The binder covers a mostly helical surface of allophycocyanin-B, where aromatic and other nonpolar side chains lie among charged ones and a few loop residues. It is a minibinder of 84 residues that meets this surface through its third and fourth helices and nearby loops.

Target sequence: MRDVLSGVSNMSVISQVLLKADDELRYPTTGELQTISDFFQTGEQRLRIATTLAENEKRIVEQASKQLWQKRPDFISPGGNAYGQKQRALCLRDYGWYMRLITYGILAGDKDPIERTGIIGVREMYNSLGVPMTGMAEAMRCLKDASLALLSTEDAEVAAPYFDYIIQEMS

Starting binder: SKRKKRKKIIKKLEKMVKKKDKTDDGDFSEEFKVILEILKEDVSMEELIVIYRFLKRIVDESKNPKDKIIARYLLKKLKDHLAI

Backbone model:
């Protein structure tokens, strides 16, 4: 708590509730306590999801990239941003990075780990350097589809919003 | 080691980017040299974002024309590391 007094981002669900209540000099509300209770109740589920995604990262990324190239063969044709073996390896690097951020968000029960570490910075960098962003939202849809295919329906419902957040930020 | 030197310079760049307001006309020769070497290797997205922000700030704010020219060149090299 004391180490974050100057900044105030990347807060856990529990810390966010406590800081708001303390700022208002009150106890947490019933609704705020329910938010904490829901976070605890989903803890083992979120651990299972993050573990499954992390253990299968290579498989997921390979499937996502395969689907992306099938949908947008122009990306891997001459003149495309992913033309050539080097550029396709960079796409796999990027997919691995996004998977890691998504697992952090799922573990935390919060989008802040996804937002703070780079989605905004990636958009800024690409726009500034004139690198097209037309395929990034589609790339993340492919990543979502490949990831959720490994999960039960119940677990996929919990994971989907973290992928959807990234897709929204890239759209 | 090489990895430790790389981590040290990335942390230094990150601190420089977070400093308020203006980029001074310090001697960035070592930073530019190390950035060029980093861009010859595999680079993480975290590293690219930090390097991008440092170089962009120099391009936008530096009063030293030589530093601006070097930063633009390195941004062009950095772009080679971006894909979809």
């Amino acid at each position: 708590m004391r180490d974050v007094l100057s900044g105030v981002s990347n807060m856990s669900v529990i810390s966010q509730v406590l800081l708001k209540a303390d700022d208002e000099l009150r106890y947490p509300t019933t609704g705020e306590l329910q938010t904490i209770s829901d976070f605890f109740q989903t803890g083992e589920q979120r651990l299972r999801i993050a573990t499954t995604l992390a253990e299968n990262e290579k498989r997921i990324v390979e499937q996502a990239s395969k689907q992306l190239w099938q949908k947008r063969p122009d990306f891997i044709s001459p003149g495309g941003n992913a033309y050539g073996q080097k550029q396709r390896a960079l796409c796999l690097r990027d997919y691995g990075w996004y998977m890691r951020l998504i697992t952090y968000g799922i573990l935390a029960g919060d989008k802040d780990p996804i937002e703070r570490t780079g989605i905004i910075g990636v958009r800024e960098m690409y726009n500034s350097l004139g690198v097209p962003m037309t395929g990034m939202a589609e790339a993340m849809r492919c990543l979502k589809d490949a990831s959720l295919a490994l999960l039960s329906t119940e677990d996929a419902e919990v994971a989907a919003p973290y992928f959807d957040y990234i897709i929204q930020e890239m759209s | 080691s090489k990895r430790k030197k790389r981590k040290k310079i990335i942390k230094k760049l990150e601190k420089m980017v977070k400093k308020k307001d203006k980029t001074d006309d310090g001697d960035f020769s070592e930073e530019f040299k190390v950035i060029l070497e980093i861009l010859k290797e595999d680079v993480s997205m975290e590293e690219l974002i930090v390097i991008y922000r440092f170089l962009k700030r120099i391009v936008d704010e530096s009063k030293n024309p030589k530093d601006k020219i070097i930063a633009r060149y390195l941004l062009k090299k950095l772009k080679d590391h971006l894909a979809i």

All structures and outcomes here are computed, not measured, with each effect judged by comparing predicted interfaces. Mutations are always in the binder, and each candidate is built on the running best, initially the starting design.

Q: How does a candidate with V43->W, D80->W and I84->V compare with the start?

A: It ranks worse and is dropped. At the binder's C-terminus, I84 rests against target W69, F75, C91, G135 and M136. The shorter valine keeps F75 and G135 and picks up target N81, but loses the rest. Neither tryptophan adds a contact, and binder E46 loses its hydrogen bond to target W97. An underfilled terminal pocket is one plausible cause.

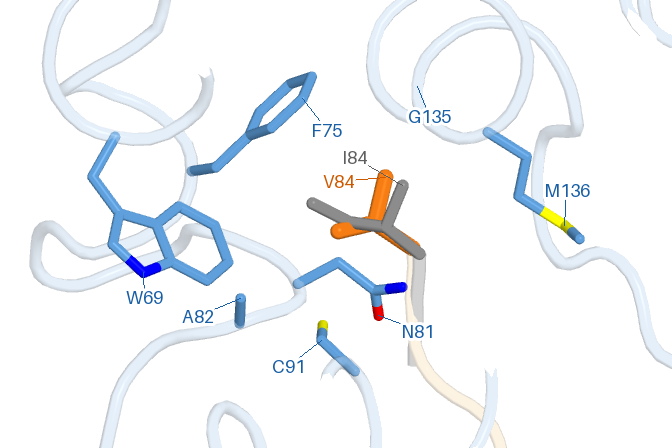
I84->V beside target W69, F75, C91 and M136, with the old side chain gray, the new one orange and target residues blue. Here and below, any dashes link polar atoms that lie close in one sampled model; the discussion ignores those that don't recur across predictions.

Q: What follows from M45->R and K56->L, both in helix 3?

A: The candidate ranks far worse and cannot be reliably placed on the target. Binder M45 had lain among target R93, D94, W97 and V122, whereas K56 only grazed target S128. A charged arginine probably suits the partly nonpolar site poorly, even with D94 nearby.

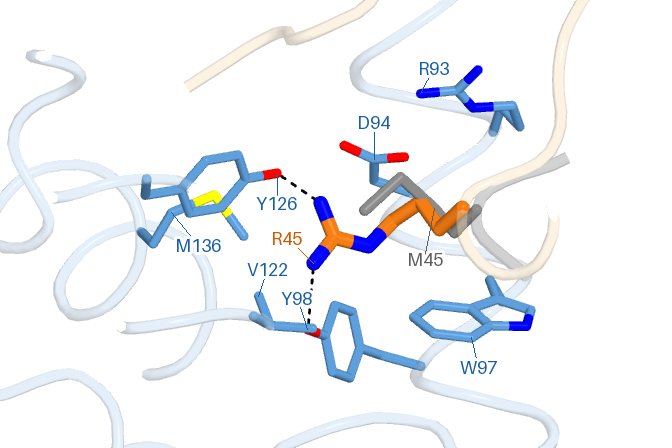
M45->R among target R93, D94, W97 and V122.

Q: Suppose helix 3 takes E46->L and R53->H instead. What is the result?

A: This pair ranks worse. Binder E46 had touched and hydrogen-bonded to target W97 and formed a salt bridge with R100, while leucine merely brushes target T117. Histidine, shorter than arginine and usually neutral, gives up the salt bridge from position 53 to target E124. Losses at either position could be responsible.

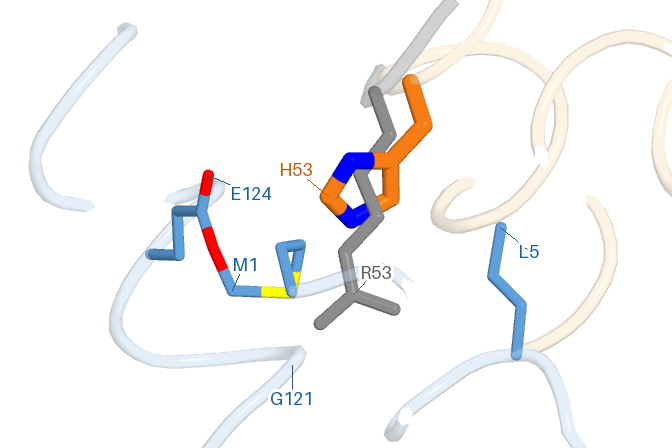
R53->H near target G121 and E124.

Q: How do K18->T, E46->P and H81->N fare together?

A: They rank better, and all three carry forward in the new running best. Position 18, in helix 1, has no lasting target contact either way. P46 stays against target W97 without the glutamate's hydrogen bond or salt bridge, and binder N81 preserves the backbone hydrogen bond to target R93. Binder L82 loses target V131. These contacts do not explain the gain, though a rigid proline may steady the beginning of helix 3.

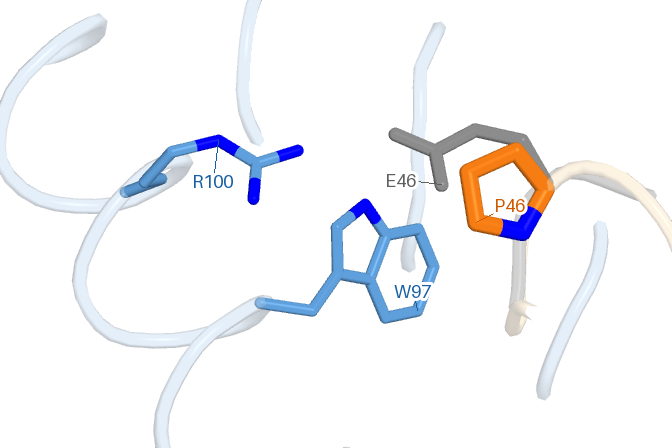
E46->P next to target W97 and R100.

Q: What happens with N81->A and L82->S, where helix 4 gives way to the tail?

A: The design ranks far worse, with no dependable bound arrangement. Binder L82 had leaned on target M125 and Y126, and a small polar serine would be expected to cover them poorly. The alanine may share the blame.

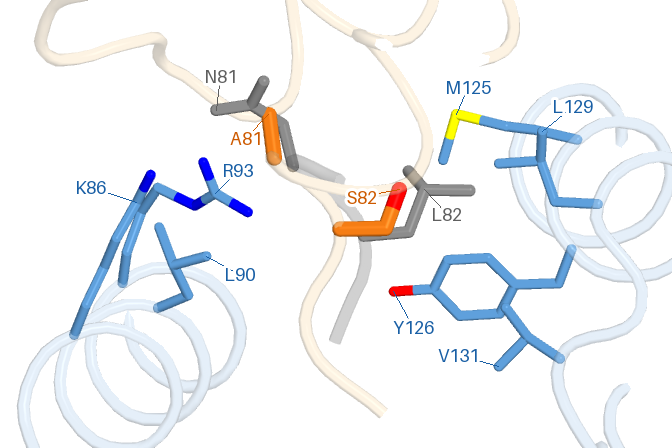
L82->S and N81->A with target L90, R93, M125 and Y126.

Q: Where does a candidate carrying L48->I and K56->D in helix 3 stand?

A: It ranks much worse than the running best. Position 48 still meets target M125, and position 56 still skims S128. Elsewhere, binder M45 loses target R93 and D94 and binder I49 loses G121, although I84 gains target M136. Isoleucine branches close to the backbone and aspartate reverses a charge, so either might shift the helix.

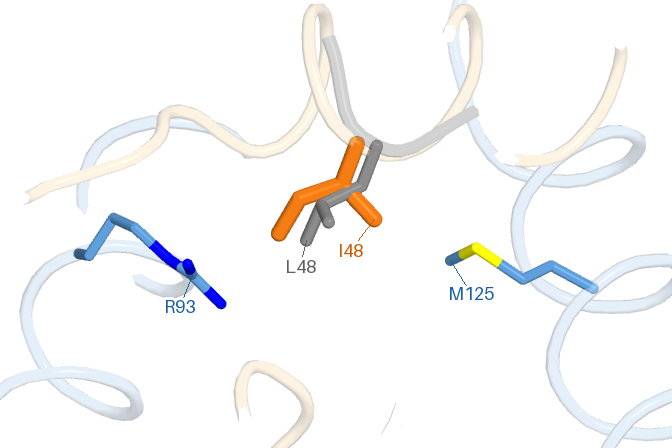
L48->I alongside target R93 and M125.

Q: What is the effect of I49->T, L78->P and L82->I?

A: The ranking is far worse, and the binder's placement becomes uncertain. Previously I49 touched target W97 and G121, L78 touched M125, and L82 touched M125 and Y126. Proline inside helix 4 likely disrupts its backbone hydrogen bonding, and threonine brings polarity to a nonpolar contact, but the effects cannot be separated.

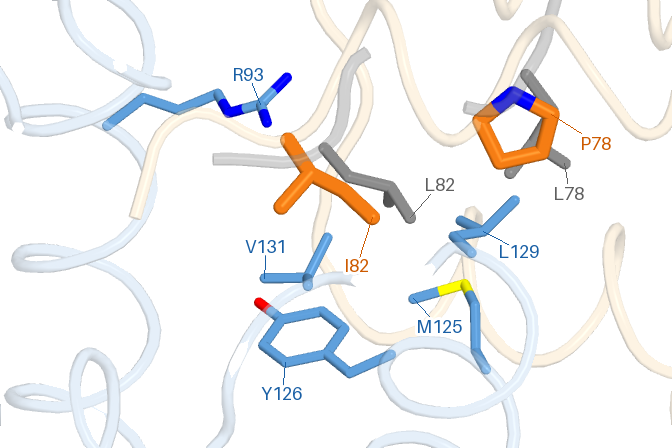
L82->I and L78->P near target M125, Y126 and L129.

Q: How does the design respond to L78->V, L82->W and I84->M?

A: It ranks far worse. V78 scarcely reaches target M125. W82 keeps target M125 and Y126 and adds a backbone hydrogen bond to Q87. M84 leaves target W69 and F75 for D94, Y95 and M136, forming new backbone hydrogen bonds. Meanwhile, binder L75 loses target L129, K79 loses V131, and A83 loses its bond to Y126. The tail appears to rearrange at the expense of helix 4.

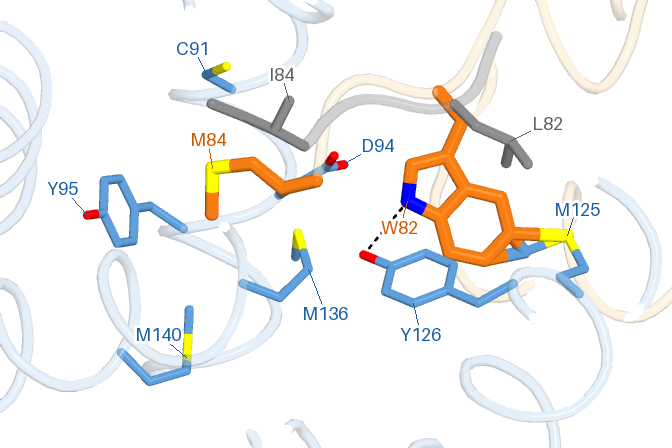
I84->M and L82->W amid target C91, D94, Y95, M125 and Y126.

Q: What comes of pairing M45->Y with K56->R?

A: The pair ranks much worse, despite new hydrogen bonds from Y45 to target D94 and Y126 and from R56 to target S128. The tyrosine also trades target V122 for M125 and Y126, and the binder's tail gains contacts. The contacts alone do not account for this outcome. Perhaps the rigid ring fits less comfortably than a flexible methionine.

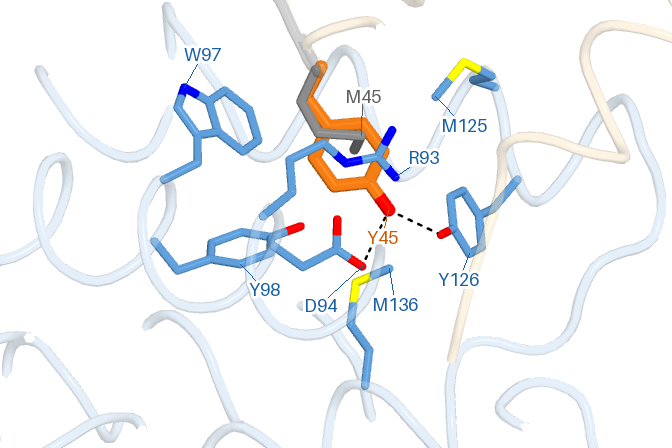
M45->Y surrounded by target R93, D94, W97, M125 and Y126.

Q: How does K56->L combined with N81->H compare?

A: The combination ranks worse, and the contacts offer no explanation. Position 56 remains at the fringe of target S128, and position 81 retains its backbone bond to target R93. Since histidine was the starting residue, the result is consistent with a preference for asparagine there, but K56->L could equally be the cause.

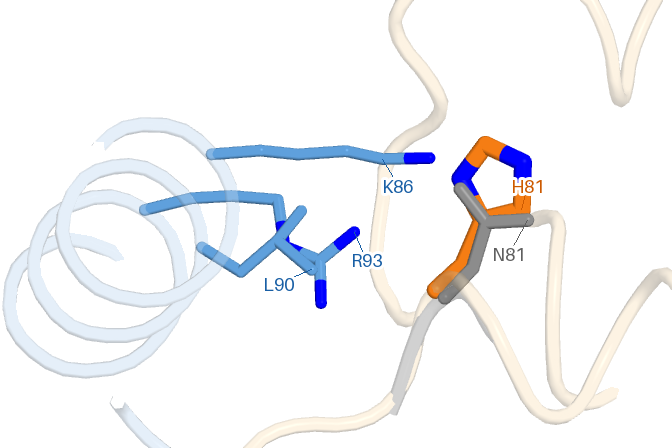
N81->H beside target K86, L90 and R93.

Q: What do V43->T, in the loop before helix 3, and I49->F do?

A: They leave the design ranking worse. T43 hydrogen-bonds to target R93, as the valine's backbone did. F49 keeps target G121 but loses W97. Binder M45, L78 and I84 also lose target R93, M125 and W69, respectively. Glycine lets a neighboring helix approach closely, so a bulky ring opposite G121 may pry the surfaces apart.

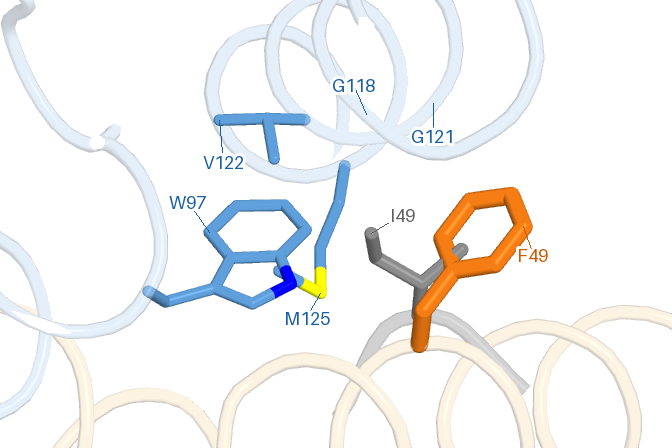
I49->F facing target W97, G121 and M125.

Q: Where do M45->L and I84->R place the candidate?

A: It ranks about the same, so the running best stays. L45 holds target D94 and W97, exchanging R93 and V122 for Y98. R84 leaves the aromatic pocket, touching target N81 and V131 and making backbone hydrogen bonds to target N81 and Q87. Both mutations may be tolerated, or a gain from one may cancel a loss from the other.

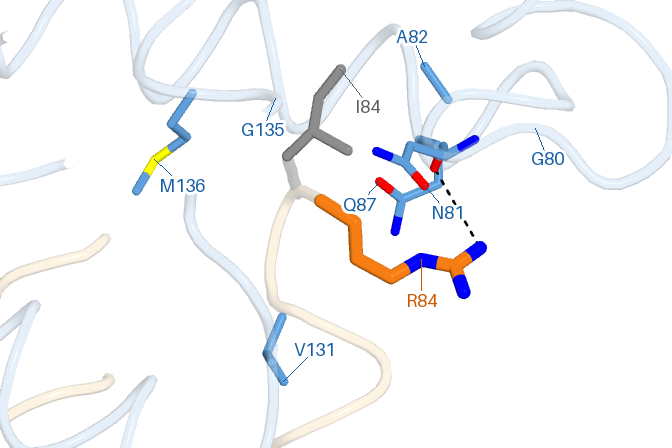
I84->R near target N81, Q87 and V131.

Q: What is the outcome of Y52->V with I84->M?

A: This candidate ranks far worse. From helix 3, Y52 had spread across target E124, M125, S128 and L129, hydrogen-bonding to S128 and the backbone of E124. Valine reaches only M125. M84 remains in the terminal pocket, against target L68, F75, C91, G135 and M136. Binder I49 and K56 gain contacts, but L78 loses target M125 and A83 its bond to Y126. Removing the tyrosine seems the likelier cause.

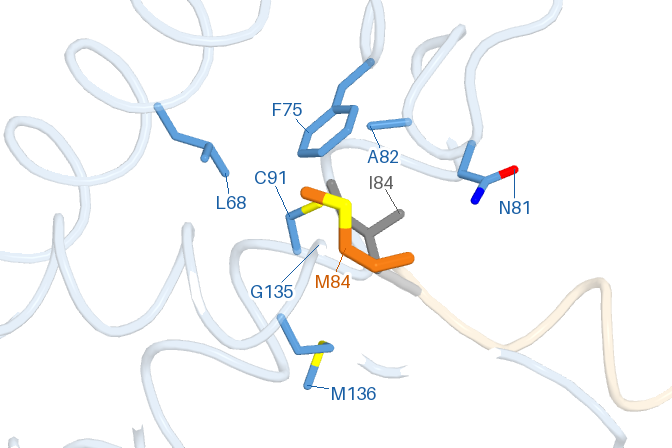
I84->M among target L68, F75, C91 and M136.

Q: How does a candidate with V43->S, Y52->F and L82->F rank?

A: Much worse. S43 still bonds to target R93, but F52, lacking a hydroxyl, makes neither of the tyrosine's hydrogen bonds and loses target L129. The larger F82 extends to target L129 and V131. Despite some gains elsewhere, binder L48 and L78 both lose target M125, and M45 loses R93. The missing hydroxyl and crowding at position 82 are both plausible contributors.

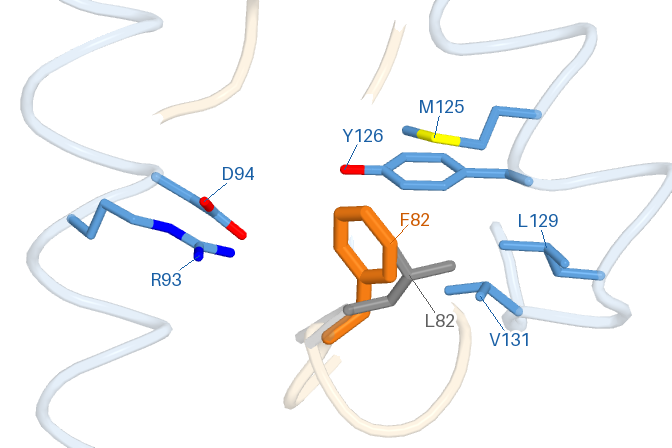
L82->F with target M125, Y126, L129 and V131.

Q: What happens when L75->Q in helix 4 accompanies I84->F?

A: The candidate ranks better and becomes the running best, keeping both mutations. Q75 lies against target L129 just as leucine did. F84 retains target W69, F75, N81, C91 and G135, adds A82 and M136, and forms a backbone hydrogen bond to Q87. Binder I49 also gains target M125. The phenyl ring probably fills the aromatic pocket more fully, although glutamine may contribute too.

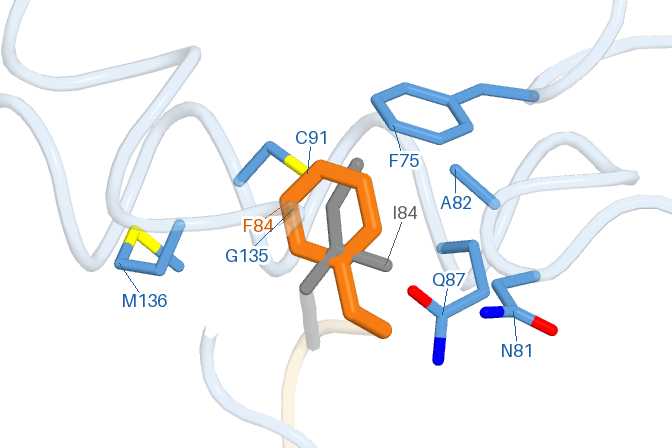
I84->F among target F75, N81, A82, Q87, C91 and M136.

Q: What results from M45->I, D80->W and A83->K?

A: Together they rank far worse. I45 no longer reaches target V122, and W80 only grazes target L90. K83 keeps its backbone bond to target Y126 but swaps C91 for Q87. Binder F84 moves from target W69 and F75 toward D94, Y95 and A139, and L82 loses its bond to Q87. The long lysine may redirect the tail, while branched isoleucine may fit its own site poorly.

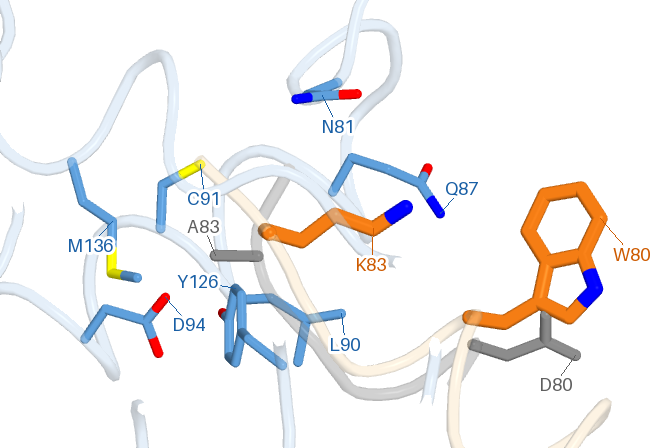
A83->K and D80->W near target Q87, L90, C91 and Y126.

Q: How do L78->V, N81->T and F84->Y compare with the running best?

A: They rank far worse. V78 touches target L129 instead of M125, while T81 maintains the backbone bond to target R93. Y84 abandons the pocket for target N81 and P132, possibly because its hydroxyl is costly to bury. Binder M45 also loses target V122, and L82 its bond to Q87. Both candidates containing V78 fare badly, so tyrosine need not be the sole cause.

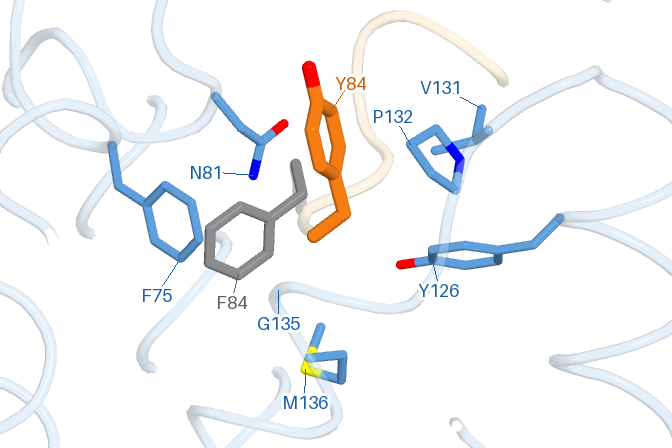
F84->Y with target F75, N81, P132 and M136.

The best design overall carries K18->T, E46->P, L75->Q, H81->N and I84->F. It ranks far better than the start, and its interface is predicted with confidence.

Final binder: SKRKKRKKIIKKLEKMVTKKDKTDDGDFSEEFKVILEILKEDVSMPELIVIYRFLKRIVDESKNPKDKIIARYLQKKLKDNLAF

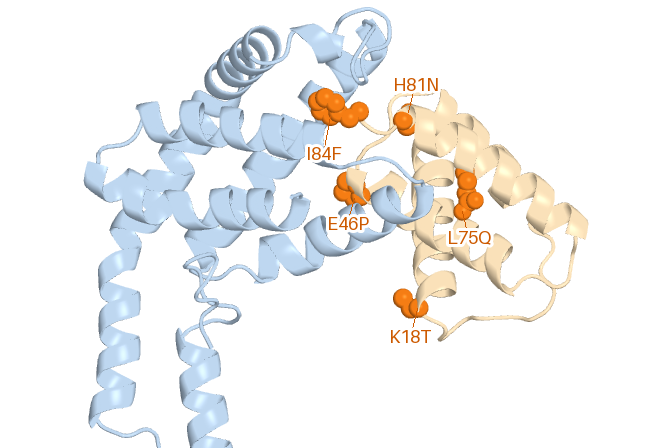
The final complex, with the target pale blue, the binder pale orange and side chains that differ from the start as orange spheres.

Because every candidate combines mutations, the preferences at single positions remain inferences. The predictions favor a binder whose tail puts phenylalanine 84 into the pocket lined by target W69, F75, C91 and M136. A small alanine at 83 and leucine at 82 accompany it, with backbone hydrogen bonds to target Y126 and Q87. Leucines at 48, 78 and 82 surround target M125.

Along helix 3, the predictions favor a flexible nonpolar side chain at 45 (methionine, or possibly leucine), with proline 46 and isoleucine 49 against target W97. Tyrosine 52 supplies both a broad ring and hydrogen bonds to target E124 and S128, and arginine 53 pairs with E124. Binder positions 43 and 81 hold target R93 through backbone hydrogen bonds.

The changes to avoid, by the same predictions, are arginine, tyrosine or isoleucine at 45, a ring at 49 or 82, serine at 82, valine or proline at 78, and loss of the hydroxyl at 52. Close fit in the nonpolar sites appears to matter more for predicted binding than added bulk or extra hydrogen bonds.